# An antibody Fv against the CBM20 domain of cyclomaltodextrin glucanotransferase

The target is the starch-binding CBM20 domain of Bacillus sp. cyclomaltodextrin glucanotransferase: ILTGDQVTVRFVINNASTTLGQNIYLTGNVAELGNWSTGSTAIGPAFNQVIHQYPTWYYDVSVPAGKELEFKFFKKNGSTITWEGGSNHKFTTPASGTATVTVNWQ

The starting Fv is: VH: EVQLVQSGAEVKKPGSSVKVSCKASGGTFRDYLYSWVRQAPGQGLEWMGAILLLFGDLNYAQKFQGRVTITADESTSTAYMELSSLRSEDTAVYYCARIGLRRNYFDYWGQGTLVTVSS VL: NFMLTQPHSVSESPGKTVTISCTRSSGSIDDYEVQWYQQRPGSAPTTVIYENDKRPSGVPDRFSGSIDSSSNSASLTISGLKTEDEADYYCQSYDGSTGSVIFGGGTKLTVL

Predicted starting complex, target first:
């Protein structure tokens, strides 16, 4: 596993309905996913919705290759945070190329 | 430095097709979403569709479904938009524009290509 | 698709402040981020605000963006108006139900 090598992962979250004022964000265990921050370094709100339709959201992020990522989605409305339930999602990134990881809102 | 350079102006007859090119420099071509946006004289901006080679994504605005074809050639770093069955109301400046992986806006725009449809 | 409605034109004197509204017709303005573009005659648009309230490098801090959930709208505010700010301004968001990029109708700003 090469330190510093990056791969692009498409993170897809299904069934992530929102109410007025909410947006969907992604955070996780690497700096590229905001190091579990729910603040400005978290990934989001979704901006590339021309590929998937509500209530599916996607996020294309360059992350370390060959790395076990842990990540979770949350809804944010101002200072109000609503995490998805259950355990963190896990995904081991490939050594090269791209990958897609798809999960459902828990 | 990022640049998007479009093909030159075209004059077309109704019923024909036009294909506009957009050559990108700077960055890795396949990593960016390339959109086509048009603007009729004196009118606002209208999104037509987008392509992202990295994941094989392609999407068209409903209004243009069936008449627009968007393609890209990674080897020449060039995106294309072809609009068929042209009508006079298709007279517009056609722009290509780019969104990067970590950007939430069109960070670079081509210079625009005027397409005039007249008999 | 929803519509983004902007005033057709606004005007104000140099040194003053102007606010351009952008109201979403259906669904929530908060579902997707709002961008603002400036377009001078004969030129391609350039970005002045992205992700609701952020400025690209080189855009002066007298340009600011905001979201008002109660009125289902976004706003572009330009303080300390300069004659160089005369341009058309477009808001832009996304319609996730159709996978579309949506632009507002545009606002002509006159500085006099």

Numbering is sequential along each chain. Antibody residues are marked heavy or light, and all others belong to the target.

The site spans a patch of strands and the neighboring loops. On the strands, heavy Leu54 and Phe55 of CDR-H2 cover Thr8 and Thr98, while heavy Asp57 forms a salt bridge with Arg10. The loop carrying Gln49 and Val50 meets both antibody chains, and CDR-L1 reaches toward Leu20 and Pro45. Every structure and outcome here is a computer prediction, not a measurement.

## 1. Heavy 55 and 57, light 28

The first mutant changes heavy Phe55 to Leu, heavy Asp57 to Ile and light Ser28 to Val, and is predicted to bind far worse. Originally, heavy Phe55 lies across Thr8, Arg10, Asp60 and Thr98, heavy Asp57 pairs with Arg10, and light Ser28 touches Leu20. The mutant cannot be placed reliably, so its contacts are unknown. Losing both ring and charge beside Arg10 is a plausible cause.

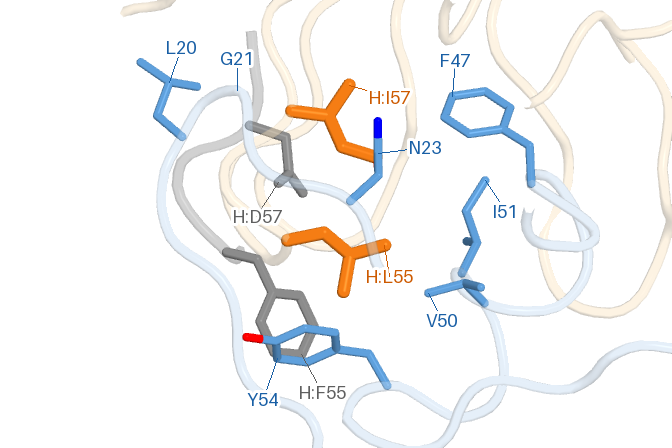
Heavy Phe55 to Leu and Asp57 to Ile, with the old binder overlaid on the new pose: old side chains are gray, new ones orange, and target residues, including Val50 and Ile51, blue. Only one of the repeated predictions is pictured each time, with dashes for its possible hydrogen bonds; the discussion ignores those that don't recur across predictions.

## 2. Light 31 and 33

Changing light Asp31 to His and light Glu33 to Gln comes out ahead in the prediction and gives the new working design. The aspartate only grazes Thr18, Asn23 and Trp57, whereas histidine hydrogen-bonds to Thr18 and rests against Tyr54 and Trp57. Light 33 touches Pro45 either way. An imidazole suits this mix of hydroxyls and rings, though either mutation could contribute.

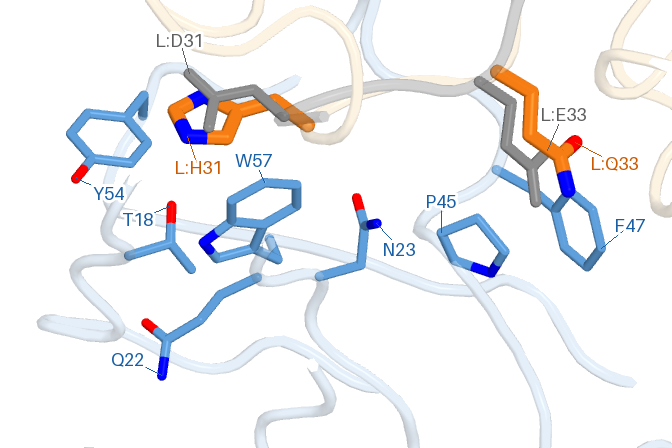
Light Asp31 to His and Glu33 to Gln, with Thr18, Pro45, Tyr54 and Trp57.

## 3. Heavy 101, light 94

Heavy Leu101 to Arg with light Tyr94 to Leu is predicted to be harmless, but is not kept. The arginine loosens the contact with Thr8, and light Leu94 holds Gln49 but releases Val50. The pose shifts, and new contacts, including heavy Ile99 against Asn48, may compensate.

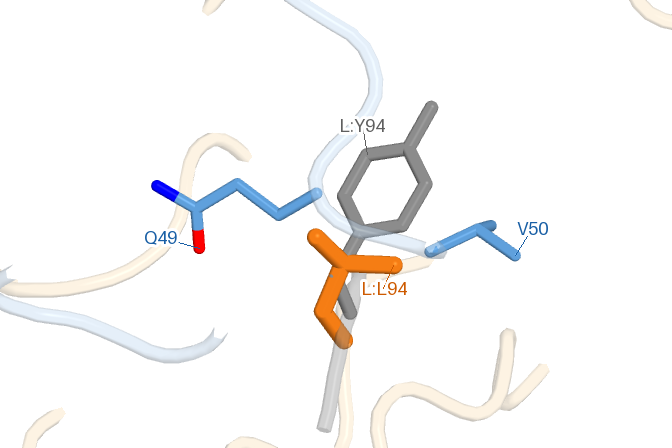
Light Tyr94 to Leu beside Gln49 and Val50, with the old binder overlaid on the new pose.

## 4. Heavy 101 and 102

Pairing heavy Leu101 to Arg with heavy Arg102 to Gly leaves predicted binding about the same, so the working design stands. Here heavy Arg101 replaces packing against Thr8 with a hydrogen bond. The arginine removed from heavy 102 only skims the target, so there is probably little to lose at that part of CDR-H3.

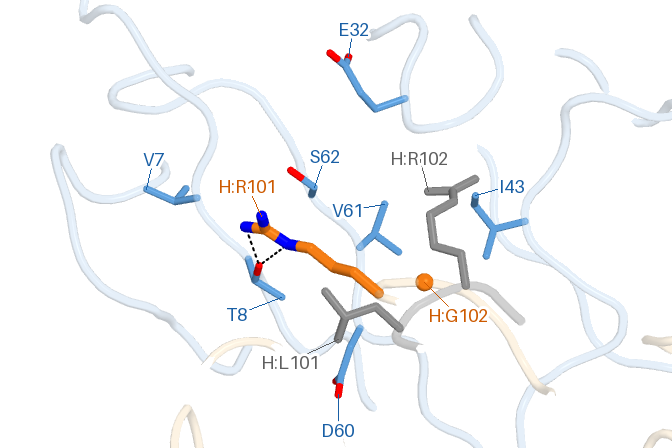
Heavy Leu101 to Arg and Arg102 to Gly, with Thr8, Asp60 and Val61.

## 5. Light 31

Light His31 to Ser is disfavored by the calculation and is dropped. Serine loses the hydrogen bond to Thr18 and the packing against Tyr54 and Trp57. It seems too short to reach across this space, and as a single mutation it shows that the histidine contributes.

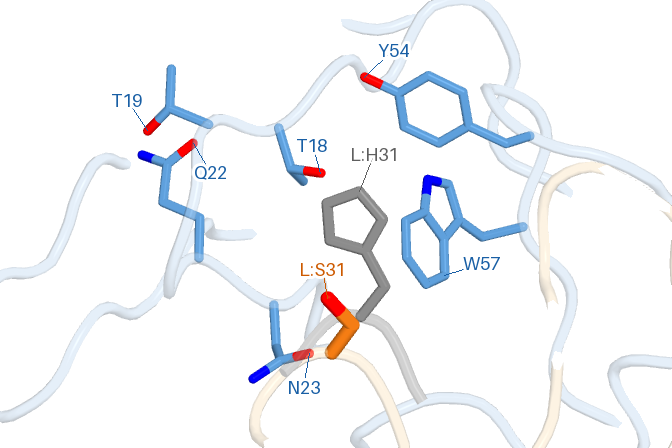
Light His31 to Ser, with Thr18, Tyr54 and Trp57.

## 6. Heavy 54, light 94 and 101

This mutant takes heavy Leu54 to Gln, light Tyr94 to Ser and light Val101 to Leu. It is expected to be a stronger binder, and all three mutations carry forward. Heavy Gln54 stays against Thr8 and Thr98 and adds a hydrogen bond to Thr8. In CDR-L3, light Ser94 keeps Gln49 but gives up Val50, while light Leu101 meets both, where valine scarcely reaches Val50.

The pose shifts, letting heavy Asn104 hydrogen-bond to Gln49. Moving bulk from light 94 to light 101 may seat this target loop better, although this mutant cannot separate the three effects.

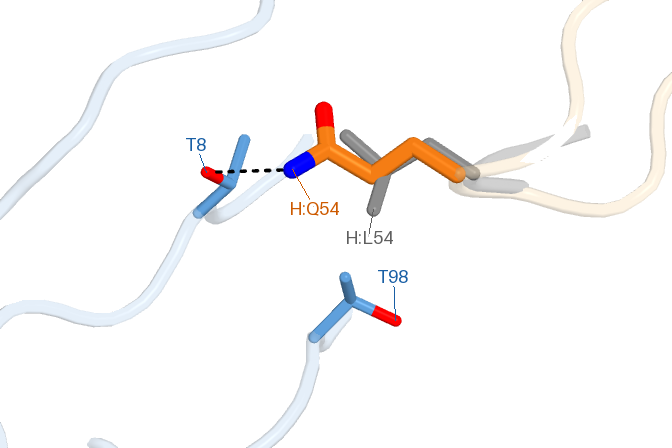
Heavy Leu54 to Gln, with Thr8 and Thr98.

## 7. Heavy 54, light 98

Heavy Gln54 to Phe with light Thr98 to Ser is predicted to be very harmful. The ring still covers target Thr8 and Thr98 but cannot make glutamine's hydrogen bond, and heavy Asn59 loses its bond to the Val50 backbone. Light 98 is peripheral before and after. The bulky ring may displace CDR-H2, but the serine cannot be ruled out.

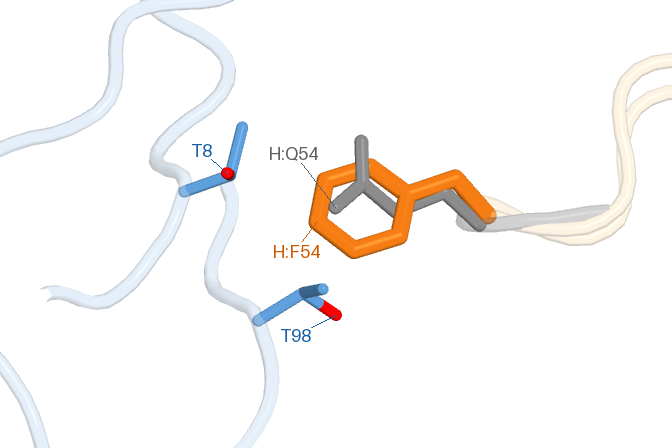
Heavy Gln54 to Phe, with target Thr8 and Thr98.

## 8. Light 30

Light Asp30 to Tyr is predicted to bind better and joins the working design. Aspartate contacts only Leu20, while tyrosine spreads over Thr19 as well. The gain could reflect broader packing or the removal of a short, charged side chain from beside a leucine.

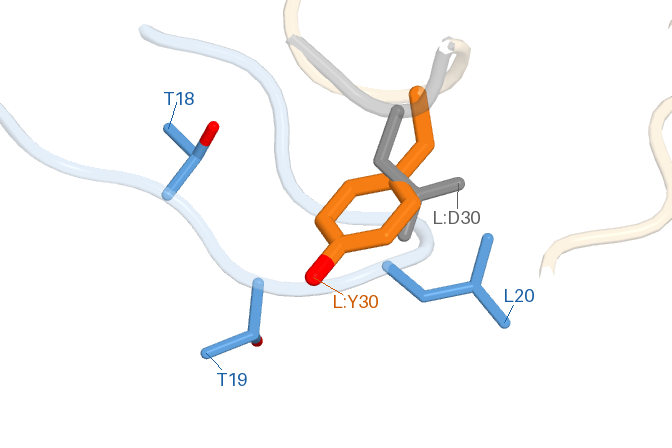
Light Asp30 to Tyr, with Thr19 and Leu20.

## 9. Light 31

Light His31 to Lys comes out level in the prediction, and histidine stays. Lysine gives up hydrogen bonds to Thr18 and Tyr54, yet keeps the backbone bond to Asn48 and still lies against Tyr54. Taken with the serine result, this suggests that reaching Tyr54 matters more than the imidazole's hydrogen bonds.

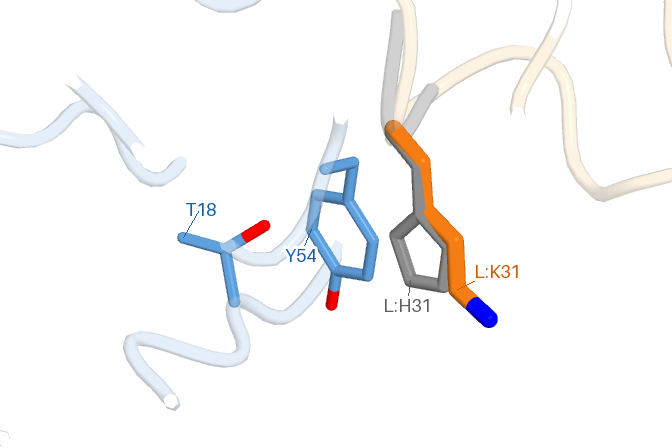
Light His31 to Lys, with Thr18 and Tyr54.

## 10. Heavy 102, light 30

With heavy Arg102 to Val and light Tyr30 to His, the Fv is expected to be a weaker binder. Valine makes a backbone hydrogen bond to Tyr59 and histidine still covers Thr19 and Leu20, so the local contacts do not explain the decline. Elsewhere, light His31 loses its bond to Thr18, and heavy Phe55 leaves Val9.

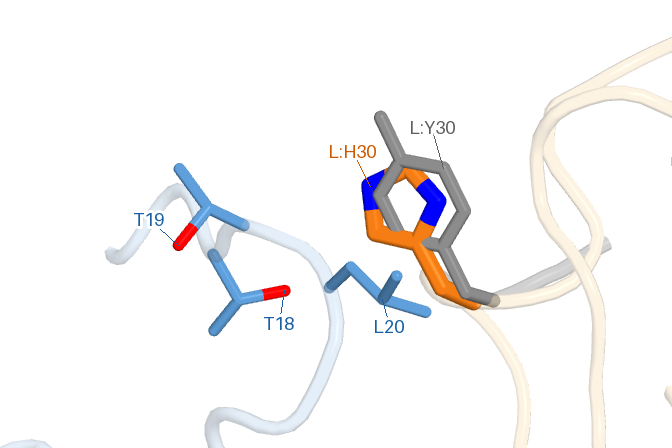
Light Tyr30 to His, with Thr19 and Leu20.

## 11. Light 99

Light Gly99 to Phe comes out behind in the prediction. Glycine makes a main-chain hydrogen bond with the Val50 backbone. Phenylalanine trades this for packing against Val50, Ile51 and His52, while heavy Leu33 and Asn59 lose their packing against Val50. The ring probably obstructs the close approach that glycine allows.

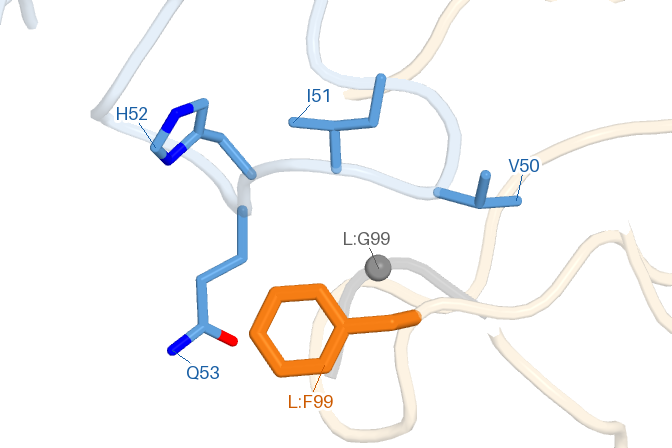
Light Gly99 to Phe, with Val50, Ile51 and His52.

## 12. Heavy 50 and 59

The calculation is indifferent to heavy Ala50 to Gly with heavy Asn59 to His, and neither is adopted. Glycine loses only a marginal contact with Val50. Histidine lacks asparagine's bond to the Val50 backbone but leans on both Val50 and Ile51, perhaps an even exchange.

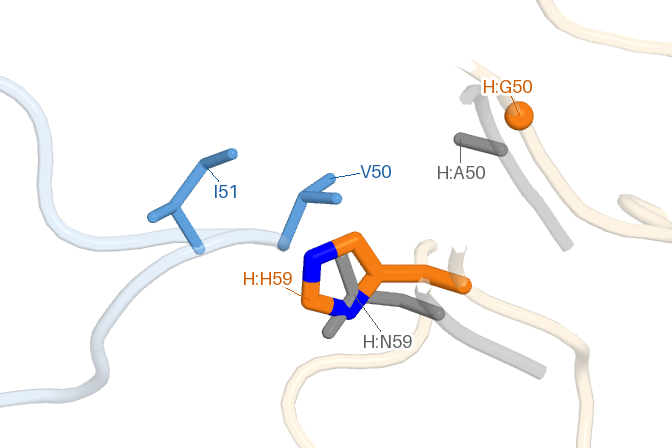
Heavy Asn59 to His and Ala50 to Gly, with Val50 and Ile51.

## 13. Heavy 102

Heavy Arg102 to Leu is predicted to be harmless, leaving the working design unchanged. Arginine brushes Ile43, Phe47, Tyr59 and Val61, while leucine bonds to Tyr59 through its backbone. The positive charge appears dispensable, and a hydrophobic replacement offers no evident gain.

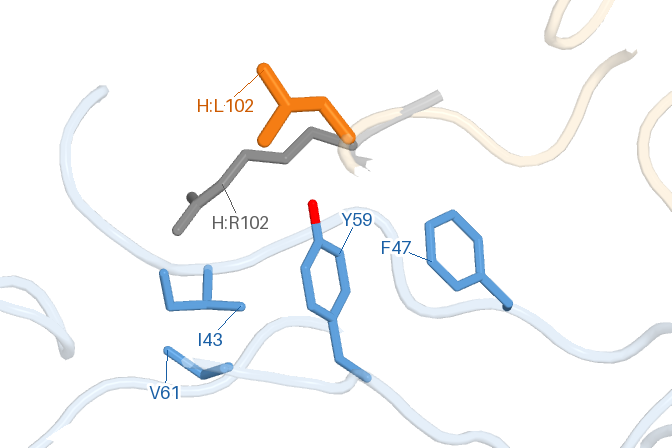
Heavy Arg102 to Leu, with Ile43, Phe47, Tyr59 and Val61.

## 14. Heavy 102, light 94 and 96

Together, heavy Arg102 to Ile, light Ser94 to Tyr and light Gly96 to Leu are strongly disfavored by the calculation. Heavy 102 and light 96 remain at the fringe. The tyrosine reaches Phe47 and His52 as well as Gln49, but heavy Asn104 loses its hold on Gln49. Tyrosine may crowd that spot now that light 101 is leucine, or the other mutations may strain their loops.

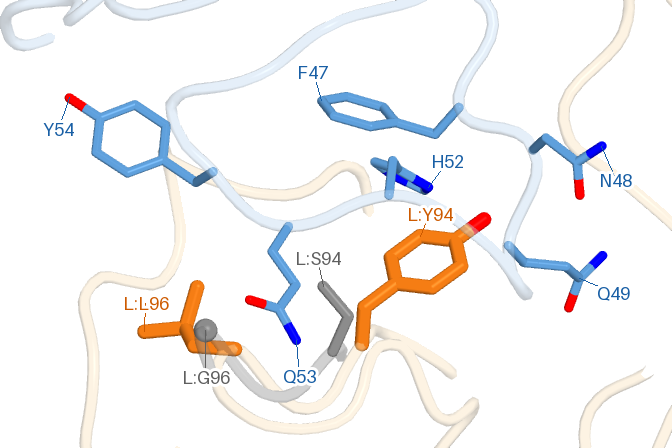
Light Ser94 to Tyr and Gly96 to Leu, with Phe47, Gln49, His52 and Tyr54.

## 15. Light 30

Light Tyr30 to Glu is predicted to bind about as well, and tyrosine is retained. Glutamate keeps Leu20 but loses Thr19. Neither the ring nor the absence of charge, then, fully explains tyrosine's advantage over aspartate. A longer side chain alongside Leu20 may be enough.

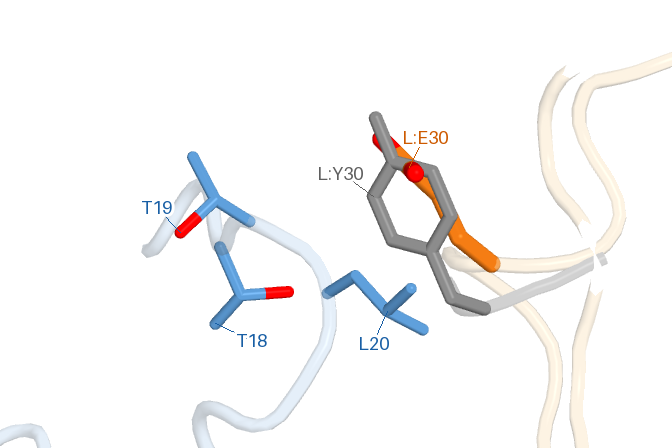
Light Tyr30 to Glu, with Thr19 and Leu20.

## 16. Heavy 102, light 31 and 33

Combining heavy Arg102 to Tyr, light His31 to Phe and light Gln33 to Leu comes out far behind in the prediction. Two loosely engaged positions gain contacts, heavy Tyr102 with Val61 and Ser62 and light Leu33 with Pro45. Light Phe31, however, leaves Tyr54 for Thr18, Thr19 and Leu20, and heavy Gln54 comes off Thr8. The new packing may pull the Fv out of register, though no single mutation can be blamed.

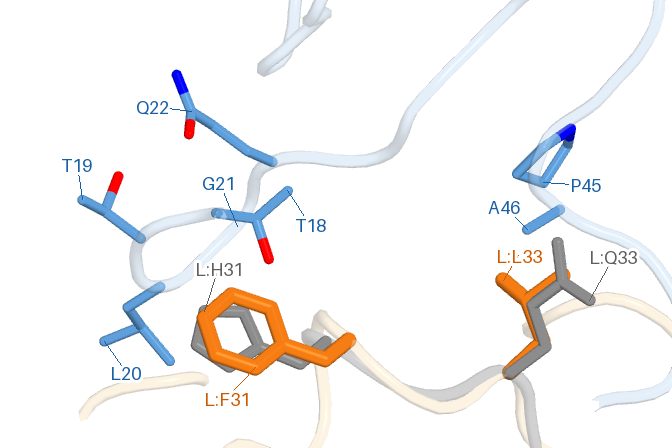
Light His31 to Phe and Gln33 to Leu near Thr18, Leu20 and Pro45, with the old binder overlaid on the new pose.

## 17. Heavy 55, light 30

Heavy Phe55 to Tyr with light Tyr30 to Phe is expected to give a much weaker binder. Light 30 keeps its contacts, so suspicion falls on heavy 55. Tyrosine there finds backbone hydrogen bonds to Thr8, Arg10 and Ala99 but loses packing against Thr8, Val9 and Asp60. Accommodating the hydroxyl probably unseats the ring.

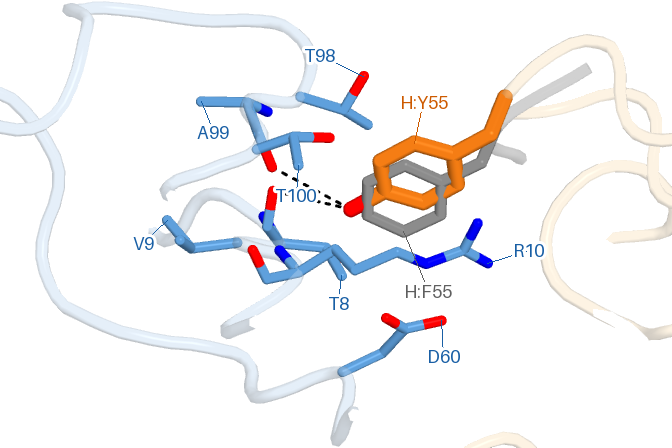
Heavy Phe55 to Tyr, with Thr8, Val9, Arg10, Asp60 and Ala99.

## 18. Heavy 55, light 30

Heavy Phe55 to Gln with light Tyr30 to Ile is predicted to bind far worse. Isoleucine still covers Thr19 and Leu20, but glutamine retains only Arg10 from the ring's broad footprint. A flexible amide is likely a poor substitute for a flat surface across these strands, although the mutations are not separated.

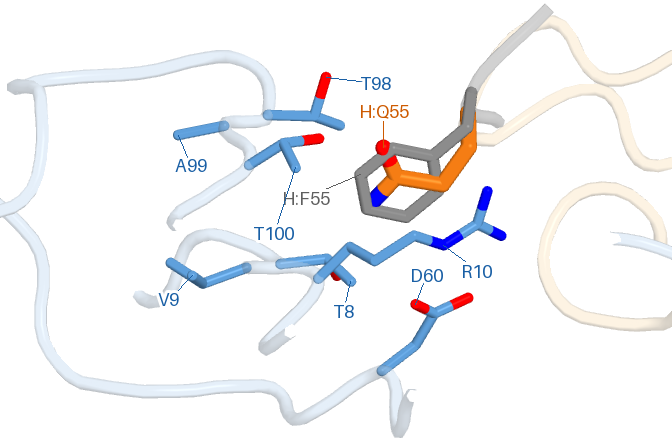
Heavy Phe55 to Gln, with Thr8, Arg10, Asp60 and Thr98.

## 19. Heavy 54

Returning heavy Gln54 to Leu is predicted to be neutral, and glutamine stays. Leucine covers Thr8 and Thr98 without the hydrogen bond, which therefore seems to add little. The gain in mutant 6 more likely comes from its light-chain mutations.

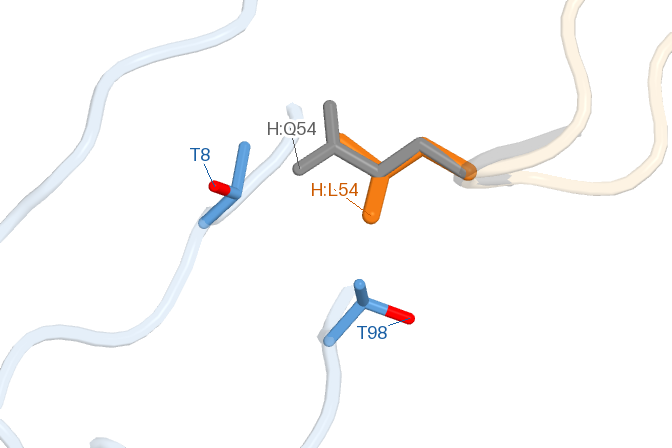
Heavy Gln54 to Leu, with Thr8 and Thr98.

## What this target wants

The best design is mutant 8, which is predicted to bind far better than the start and has a confidently modelled interface. It carries heavy Gln54 and light Tyr30, His31, Gln33, Ser94 and Leu101.

Its sequence is: VH: EVQLVQSGAEVKKPGSSVKVSCKASGGTFRDYLYSWVRQAPGQGLEWMGAILLQFGDLNYAQKFQGRVTITADESTSTAYMELSSLRSEDTAVYYCARIGLRRNYFDYWGQGTLVTVSS VL: NFMLTQPHSVSESPGKTVTISCTRSSGSIYHYQVQWYQQRPGSAPTTVIYENDKRPSGVPDRFSGSIDSSSNSASLTISGLKTEDEADYYCQSSDGSTGSLIFGGGTKLTVL

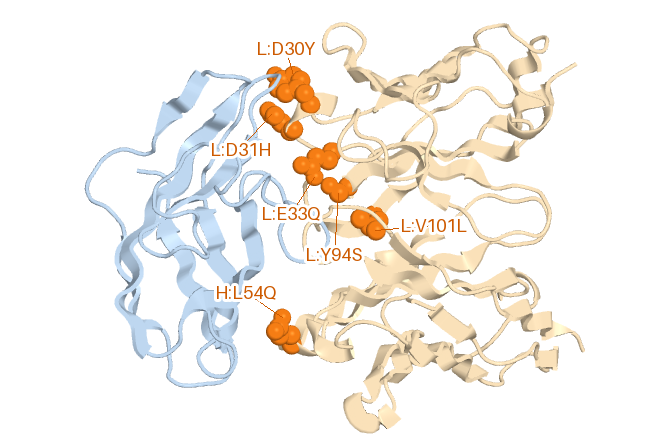
The whole final complex, with the target pale blue, the binder pale orange and side chains that differ from the start as orange spheres.

On the strands, the predictions favor phenylalanine at heavy 55, with heavy Asp57 paired to Arg10 and a medium-sized Leu or Gln at heavy 54. Around Gln49 and Val50, they favor small light Ser94 together with light Leu101, glycine at light 99, and room for heavy Asn104 to reach Gln49. In CDR-L1, they favor His or Lys at light 31, against Tyr54, and Tyr or Glu over Asp at light 30, beside Leu20.

The calculation argues against shortening light 31 to serine or putting a ring at light 99. Replacing heavy Phe55 or putting a ring at heavy 54 also looks costly, though those mutations appear only in combinations. Heavy 101 and 102 accept some substitutions without predicted gain. Added bulk is best avoided wherever its new contacts displace existing ones with Thr8, Gln49, Val50 or Tyr54.